Designing a minibinder against a Bacteroidales DNA repair methyltransferase

The target is methylated-DNA--protein-cysteine methyltransferase from Bacteroidales, or possibly one domain of it. Enzymes of this family repair DNA by moving an alkyl group from a damaged base onto one of their own cysteines.

Target sequence: MSIFYYSSPVGILEIKSTESHITQLLFKESAKTSSENIPAVMKECIRQLDEYFSGNRKDFTLPLAPEGTTFQCSVWKALQTIPYGQTISYKELAERVEHPKACRAVGTANGRNPIVIIIPCHRVIAANGTLGGYAGGLDIKTILLKLEGIDRF

The starting binder is a helical protein of 86 residues: MSEEDKELEAIYEKIAEKLKELGFSERELKLYRRQVDRIMSLRRELIRDGGKSELIAEQYARAQRNLFVYLKIVIAEHLEKAAKKQ

Predicted complex (target, then binder):
């Protein structure tokens, strides 16, 4: 397990990986000491985040291994189908995971996303156009959406 | 701290005053100052190292990019709000 503290326009992101897969990317209040010898997958993650925040990358091509229940993993997989610069509602997400009556459970799984930004939970908003929730706070969700060219929500 | 460092810090603080006048919240100003502090810390490391570390140079460029992206988005949001209140 390797750890890297990435400085971003939206704060500190703690990245965790195995030798082959990204397992976590979470907001933190402060950076700690990063691992000395980070694996190639971590270096590639950092490069792709640099490109994303510079406006030069819309899609991530990283091997991901988020840990969760079968239901949680199905939600996180469905999130990855939401294109850059687009949003869907929690109801639409529930439909994509083939549990159209489970909006609350889907919303909870969305909020427990262990790999923020790369698994784009920020692209899910309430049906009435309000932001709903976000693990990093609504000011960060707003910045991410505006970075992607989404000005109405 | 060098004279150049003092001038840069004064410029960043003057910018903070203008951001406050624009309506930045205390949290938004805190995030601004945190990024400035990181930029200044990395700048001092880069000068101390004579510019030899590619890692320090990369981190410095990232910190500058971060501040630019942050300000671009948040300033635009505040200007849009101000224009709607005219």
């Amino acid at each position: 397990m390797s750890i890297f503290y990435y400085s971003s326009p939206v704060g500190i992101l703690e990245i965790k990986s195995t030798e082959s897969h990204i397992t976590q990317l979470l907001f933190k209040e402060s950076a700690k000491t990063s691992s000395e010898n980070i694996p190639a997958v971590m270096k590639e993650c950092i490069r792709q985040l640099d490109e994303y925040f510079s406006g030069n990358r819309k899609d991530f091509t990283l091997p991901l291994a988020p840990e969760g229940t079968t239901f949680q993993c199905s939600v996180w997989k469905a999130l990855q189908t939401i294109p850059y610069g687009q949003t869907i509602s929690y109801k639409e997400l529930a439909e994509r995971v083939e549990h159209p009556k489970a909006c609350r459970a889907v919303g909870t799984a969305n909020g427990r996303n262990p790999i923020v930004i790369i698994i784009p939970c920020h692209r899910v908003i309430a049906a009435n156009g309000t932001l709903g929730g976000y693990a990093g706070g609504l000011d960060i969700k707003t910045i991410l959406l505006k970075l992607e060219g989404i000005d109405r929500f | 701290m060098s004279e150049e460092d003092k001038e840069l810090e004064a410029i960043y603080e003057k910018i903070a005053e203008k951001l406050k006048e624009l309506g930045f919240s205390e949290r938004e100003l805190k995030l601004y100052r945190r990024q400035v502090d990181r930029i200044m810390s990395l700048r001092r490391e880069l000068i101390r190292d004579g510019g030899k570390s590619e890692l320090i140079a990369e981190q410095y460029a990232r910190a500058q990019r971060n501040l630019f992206v942050y300000l671009k988005i948040v300033i635009a949001e505040h200007l849009e709000k101000a224009a709607k209140k005219q």

The site on the target includes a strand and loop running from Phe4 to Ile12, a loop carrying Glu29, a helix bearing Asp50 and Phe53, and another helix stretching through Asp139, Ile143, Lys146 and Leu147. The binder faces it with its second and third helices.

None of these binders has been made or assayed, so every structure and outcome here is a computed prediction. All swaps are in the binder. Each candidate is built from and compared with the working design, the best one so far, which is initially the starting binder.

1. Q: What happens when Arg65Met and Val74Leu are made together in the third helix? A: Predicted binding is much weaker, and neither swap is kept. Arg65 forms a salt bridge with the target's Asp50, hydrogen-bonds to Tyr6, Ser54 and the Asp50 backbone, and rests against Phe53. Methionine, uncharged and unable to donate hydrogen bonds, holds no lasting contact. Leu74 meets the target's Ile143 just as valine does, so position 65 is the likelier cause.

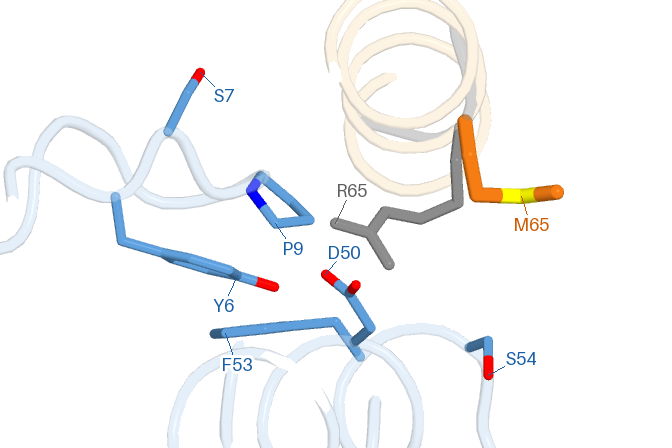
Arg65Met near the target's Tyr6, Asp50, Phe53 and Ser54, with the old side chain in gray, the new one in orange and target residues in blue. The close-ups each come from a single predicted structure, whose polar contacts are dashed; the text follows the consensus of the predictions, so the two can differ.

2. Q: How does the binder fare with Arg38Gln and Arg62His? A: It is predicted to bind far more weakly, so both arginines stay. In the second helix, Arg38 lies against the target's Ser7; in the third, Arg62 leans on Tyr6 and pairs with Asp50. The candidate cannot be placed reliably on the target. Both replacements are shorter and largely uncharged, which may cost reach and attraction, but their effects cannot be separated.

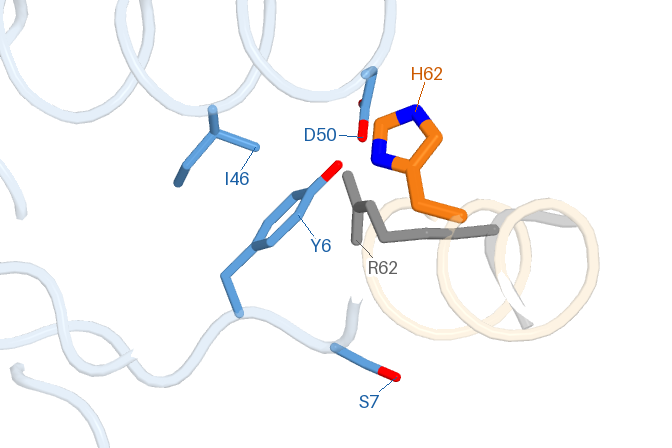
Arg62His beside the target's Tyr6, Ser7, Ile46 and Asp50.

3. Q: What do Arg65Val and Tyr70Met do? A: They weaken predicted binding and are dropped. Valine makes none of Arg65's contacts around the target's Asp50, and Met70 touches Pro9 where tyrosine touches Ile143. The binder settles differently, gaining contacts with the target's Ser8 to Val10 loop while its Arg62 leaves Tyr6. Those gains apparently fall short of the losses.

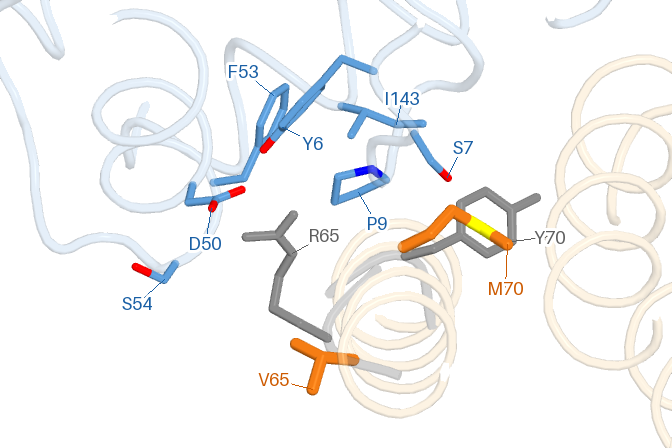
Arg65Val and Tyr70Met with the target's Tyr6, Pro9, Asp50, Phe53 and Ile143.

4. Q: Where do Arg62Glu and Arg65Lys take the design? A: To much weaker predicted binding, and the working design stands. Both arginines pair with the target's Asp50. Glutamate would bring a negative charge toward that acid, while lysine keeps the positive charge but lacks arginine's broad hydrogen-bonding head. No dependable complex emerges, so repulsion remains a plausible explanation only.

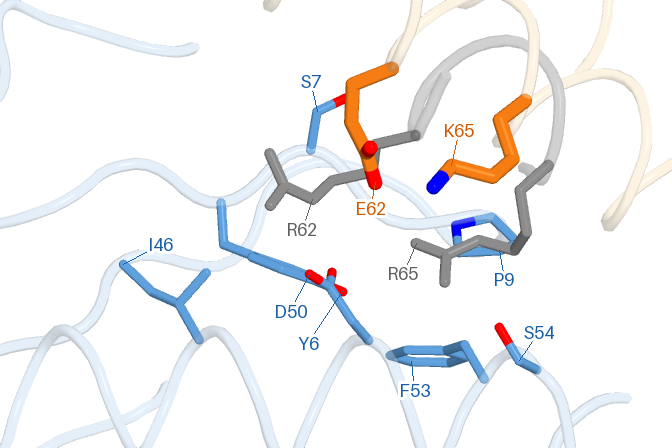
Arg62Glu and Arg65Lys near the target's Tyr6, Asp50, Phe53 and Ser54.

5. Q: What follows from Arg65Pro with Tyr70Arg? A: Predicted binding weakens sharply, and the pair is discarded. The model finds no trustworthy placement, leaving only chemistry to reason from. Proline tends to disrupt a helix and cannot replace Arg65's salt bridge to the target's Asp50. Arginine at 70 puts a charge where an aromatic ring meets the target's nonpolar Ile143. Either could be responsible.

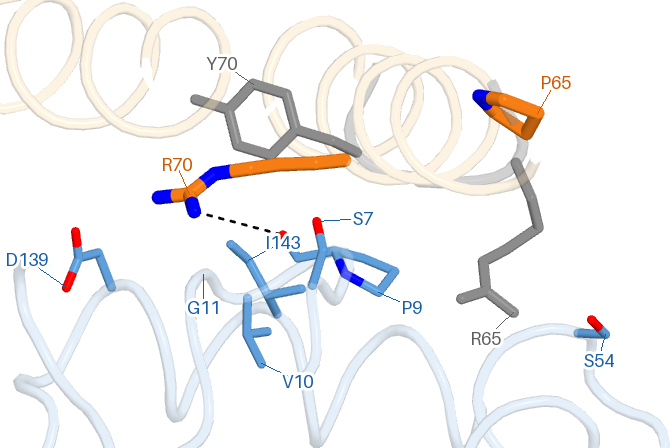
Arg65Pro and Tyr70Arg with the target's Pro9, Ser54, Asp139 and Ile143.

6. Q: What about Arg27Phe in the second helix and Glu80Gln in the third? A: Predicted binding is about the same, and the swaps are not adopted. Position 27 trades a salt bridge with the target's Asp139 for close contact with Asp139 and Ile140. Gln80 hydrogen-bonds to the target's Lys146, which glutamate only grazes, and the binder's Gln35 gains a hydrogen bond to the Pro9 backbone. The salt bridge seems replaceable, at least in this combination.

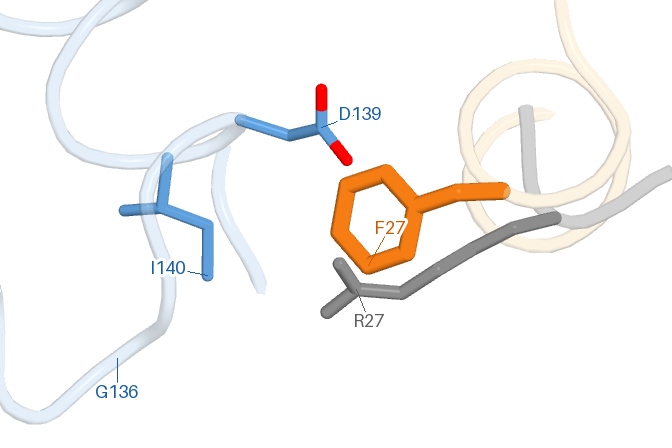
Arg27Phe beside the target's Gly136, Asp139 and Ile140.

7. Q: And if Glu80Gln is paired with Arg62Ile? A: Predicted binding is far weaker, so this candidate is set aside. Isoleucine merely brushes the target's Asp50, giving up both the salt bridge and the contact with Tyr6. The binder's nearby Arg65 also loses the target's Tyr6 and Phe53. Position 80 stays marginal, and the same glutamine does no evident harm in candidate 6, which points to the loss of Arg62.

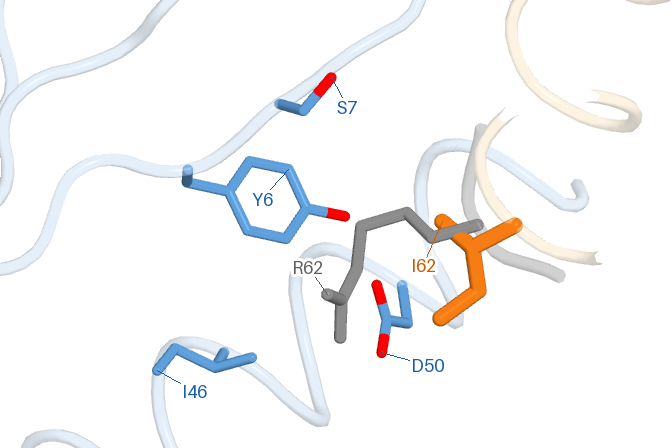
Arg62Ile near the target's Tyr6, Ser7, Ile46 and Asp50.

8. Q: What is the effect of Arg65Ser plus Asn66Thr? A: Much weaker binding is predicted, and neither is carried forward. Asn66, in the third helix, hydrogen-bonds to the side chain and backbone of the target's Ser7 and sits against Ser8 and Pro9. Serine and threonine are polar, but may be too short to reach the partners of Arg65 and Asn66. The binder's position is too uncertain to check this.

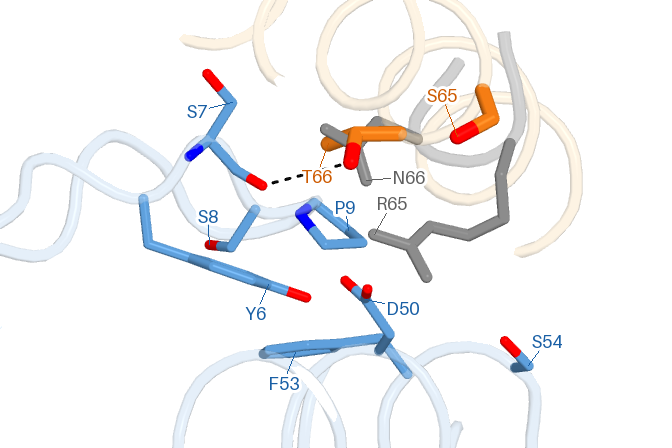
Arg65Ser and Asn66Thr with the target's Ser7, Ser8, Pro9, Asp50 and Phe53.

9. Q: What does Glu80Lys do on its own? A: It leaves predicted binding essentially unchanged, and glutamate stays. Where Glu80 only skims the target's Lys146, the new lysine sits close to that like charge but also forms a salt bridge with Asp151. Repulsion and attraction may cancel, or this spot near the binder's end may simply count for little.

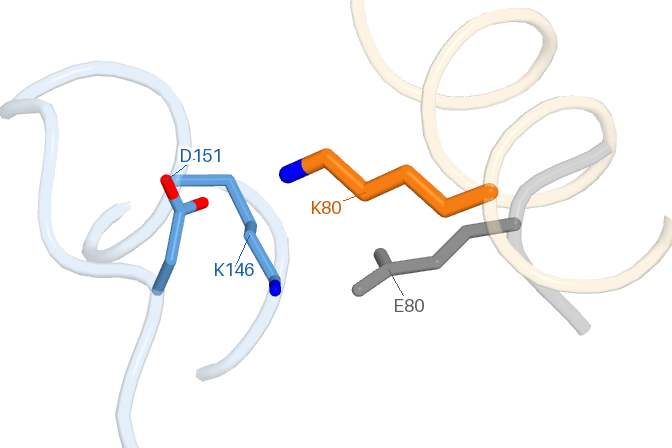
Glu80Lys with the target's Lys146 and Asp151.

10. Q: How does Val69Phe turn out? A: Predicted binding becomes much weaker, so valine is retained. Val69 sits in the third helix against the target's Pro9, a compact nonpolar pairing. With phenylalanine, the model cannot settle on a bound arrangement. This lone swap keeps the nonpolar character, which suggests that the ring is too large for the space.

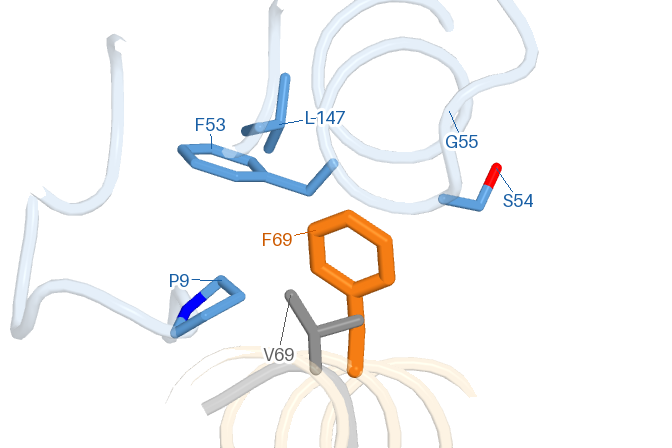
Val69Phe near the target's Pro9, Phe53, Ser54 and Leu147.

11. Q: What comes of Tyr70Trp and Glu80Thr? A: There is no real change in predicted binding, and the working design remains. Tyrosine lies against the target's Ile143, whereas the larger tryptophan makes only glancing contact with Ile143 and Pro9. Thr80 loses the faint contact with Lys146. The binder's Glu58 also moves away from the like charge of the target's Asp50, perhaps offsetting these losses.

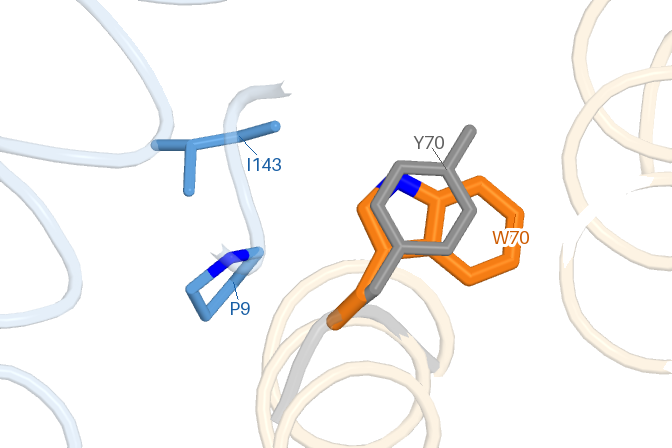
Tyr70Trp with the target's Pro9 and Ile143.

12. Q: How do Glu58Asp and Arg62Gly affect things? A: They give far weaker predicted binding and are left behind. Glu58, in the third helix, lies near the target's Asp50, and aspartate keeps that negative charge. Glycine removes the side chain that pairs with Asp50 and covers Tyr6, and it may loosen the helix too. No reliable complex is available to inspect, but the result matches the other losses of Arg62.

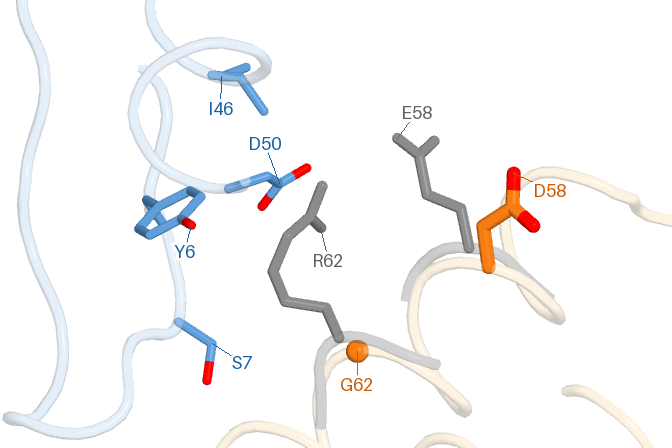
Glu58Asp and Arg62Gly beside the target's Tyr6, Ile46 and Asp50.

13. Q: What is the outcome of Arg34His with Asn66Leu? A: Binding is predicted to be much weaker, and both swaps are rejected. Arg34 reaches from the second helix to the backbone of the target's Glu29, a distance histidine may not span. Leucine is close to asparagine in size, but its side chain cannot hydrogen-bond to the target's Ser7. The placement is unresolved, and neither swap can be singled out.

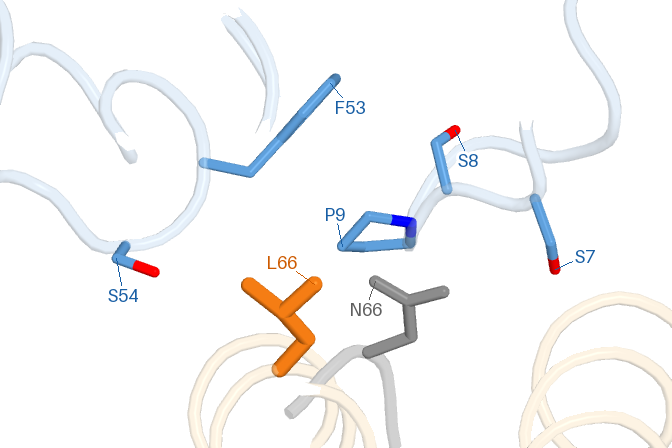
Asn66Leu near the target's Ser7, Ser8 and Pro9.

14. Q: What happens with Asn66Gln alone? A: Predicted binding is much stronger, and this becomes the working design. Glutamine keeps the amide and adds one carbon of reach. In place of asparagine's hydrogen bonds to the target's Ser7, it bonds to Tyr6 while lying along Ser7, Ser8 and Pro9.

The binder also repositions. Its Leu31 meets the target's Val10, its Gln35 bonds to the Pro9 backbone, its Arg27 comes up against Asp139, and its Glu58 leaves Asp50. In exchange, Arg38 loses the target's Ser7, and Arg65 loses its bond to Tyr6. The longer amide probably allows a better overall fit, one that threonine and leucine would be unable to support in the same way.

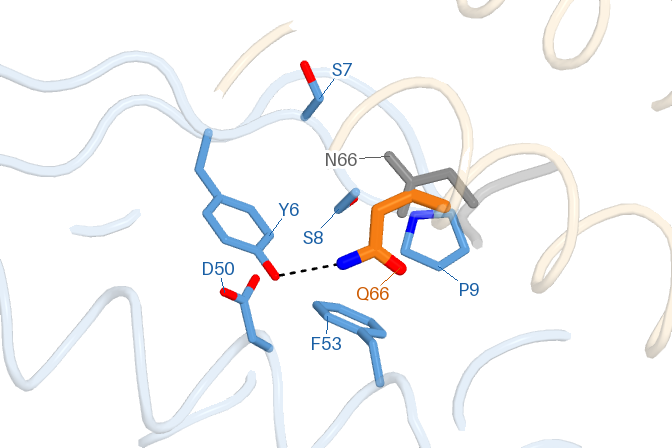
Asn66Gln with the target's Tyr6, Ser7, Ser8 and Pro9.

15. Q: What does Leu55Met do to the design carrying Gln66? A: It makes predicted binding far weaker, so leucine stays. Leu55, early in the third helix, has only a faint contact with the target's Phe4, and methionine keeps no consistent contact. So small a difference at the interface does not explain so large a drop.

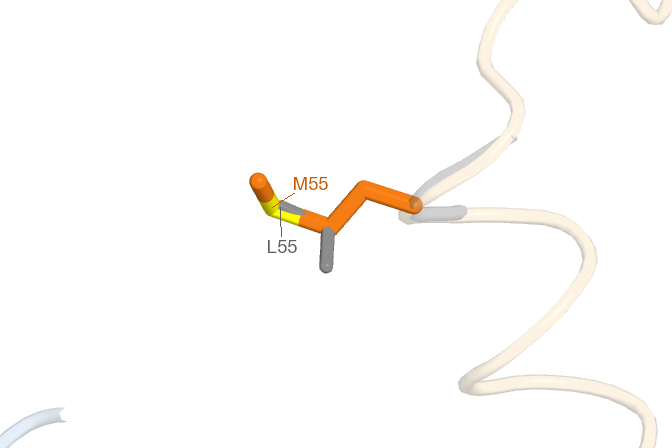
Leu55Met, with the old binder laid onto the new pose and no target residue close enough to be drawn.

16. Q: How do Gln35His and Glu77Ile perform? A: Predicted binding is stronger, and both join Gln66 in the working design. Like glutamine, His35 touches the target's Pro9 and bonds to its backbone, but it also bonds to the Ser8 backbone. Ile77 gives up a salt bridge with the target's Lys146 yet still lies against it, and the binder's Glu80 takes over the charge pairing. Gln66 gains a bond to the Ser7 backbone as well. A better grip on the loop may explain the gain, though neither swap is tried alone.

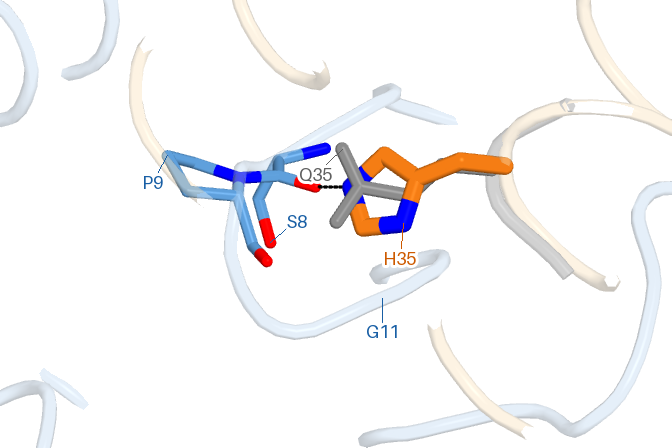
Gln35His beside the target's Ser8, Pro9 and Gly11.

The best design overall is candidate 16, which carries Gln35His, Asn66Gln and Glu77Ile. Its interface is modelled with confidence, and its predicted binding is much stronger than that of the starting binder.

Final sequence: MSEEDKELEAIYEKIAEKLKELGFSERELKLYRRHVDRIMSLRRELIRDGGKSELIAEQYARAQRQLFVYLKIVIAIHLEKAAKKQ

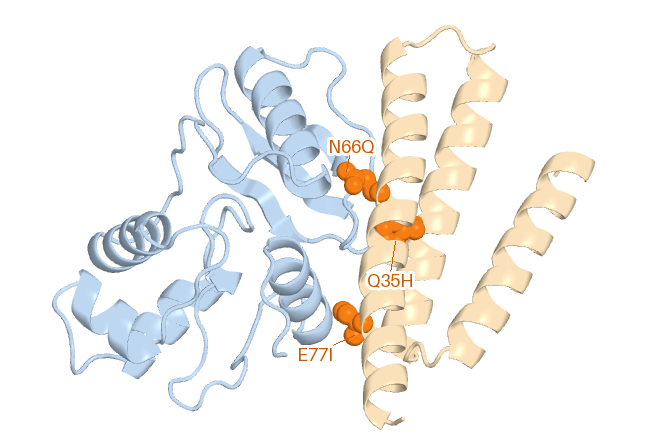
The final complex, with the target in pale blue, the binder in pale orange and the side chains that differ from the start as orange spheres.

What does this target want from a binder? Above all, the predictions favor a close fit along the target's Tyr6 to Val10 stretch. That means glutamine at binder position 66, the only swap that improves predicted binding by itself, and a small nonpolar residue at 69 against Pro9. His35 supplies hydrogen bonds to the loop backbone, Leu31 covers Val10, and Arg38 bonds to Ser7 and the Tyr5 backbone.

The predictions also favor Arg62, which both pairs with the target's Asp50 and lies against Tyr6. Arg65 is worth keeping with less certainty: every candidate lacking it fares worse, but each has a second swap, and Arg65 is not among the final design's main contacts. Against the target's Ile143, Lys146 and Leu147, the final binder presents the largely nonpolar surface of Tyr70, Ile73, Val74 and Ile77. Positions 27 and 80 appear more tolerant.

The changes to avoid, as modelled, are a bulky ring at 69, methionine at 55, loss of the arginines at 62 and 65, and probably a short or nonpolar side chain at 66.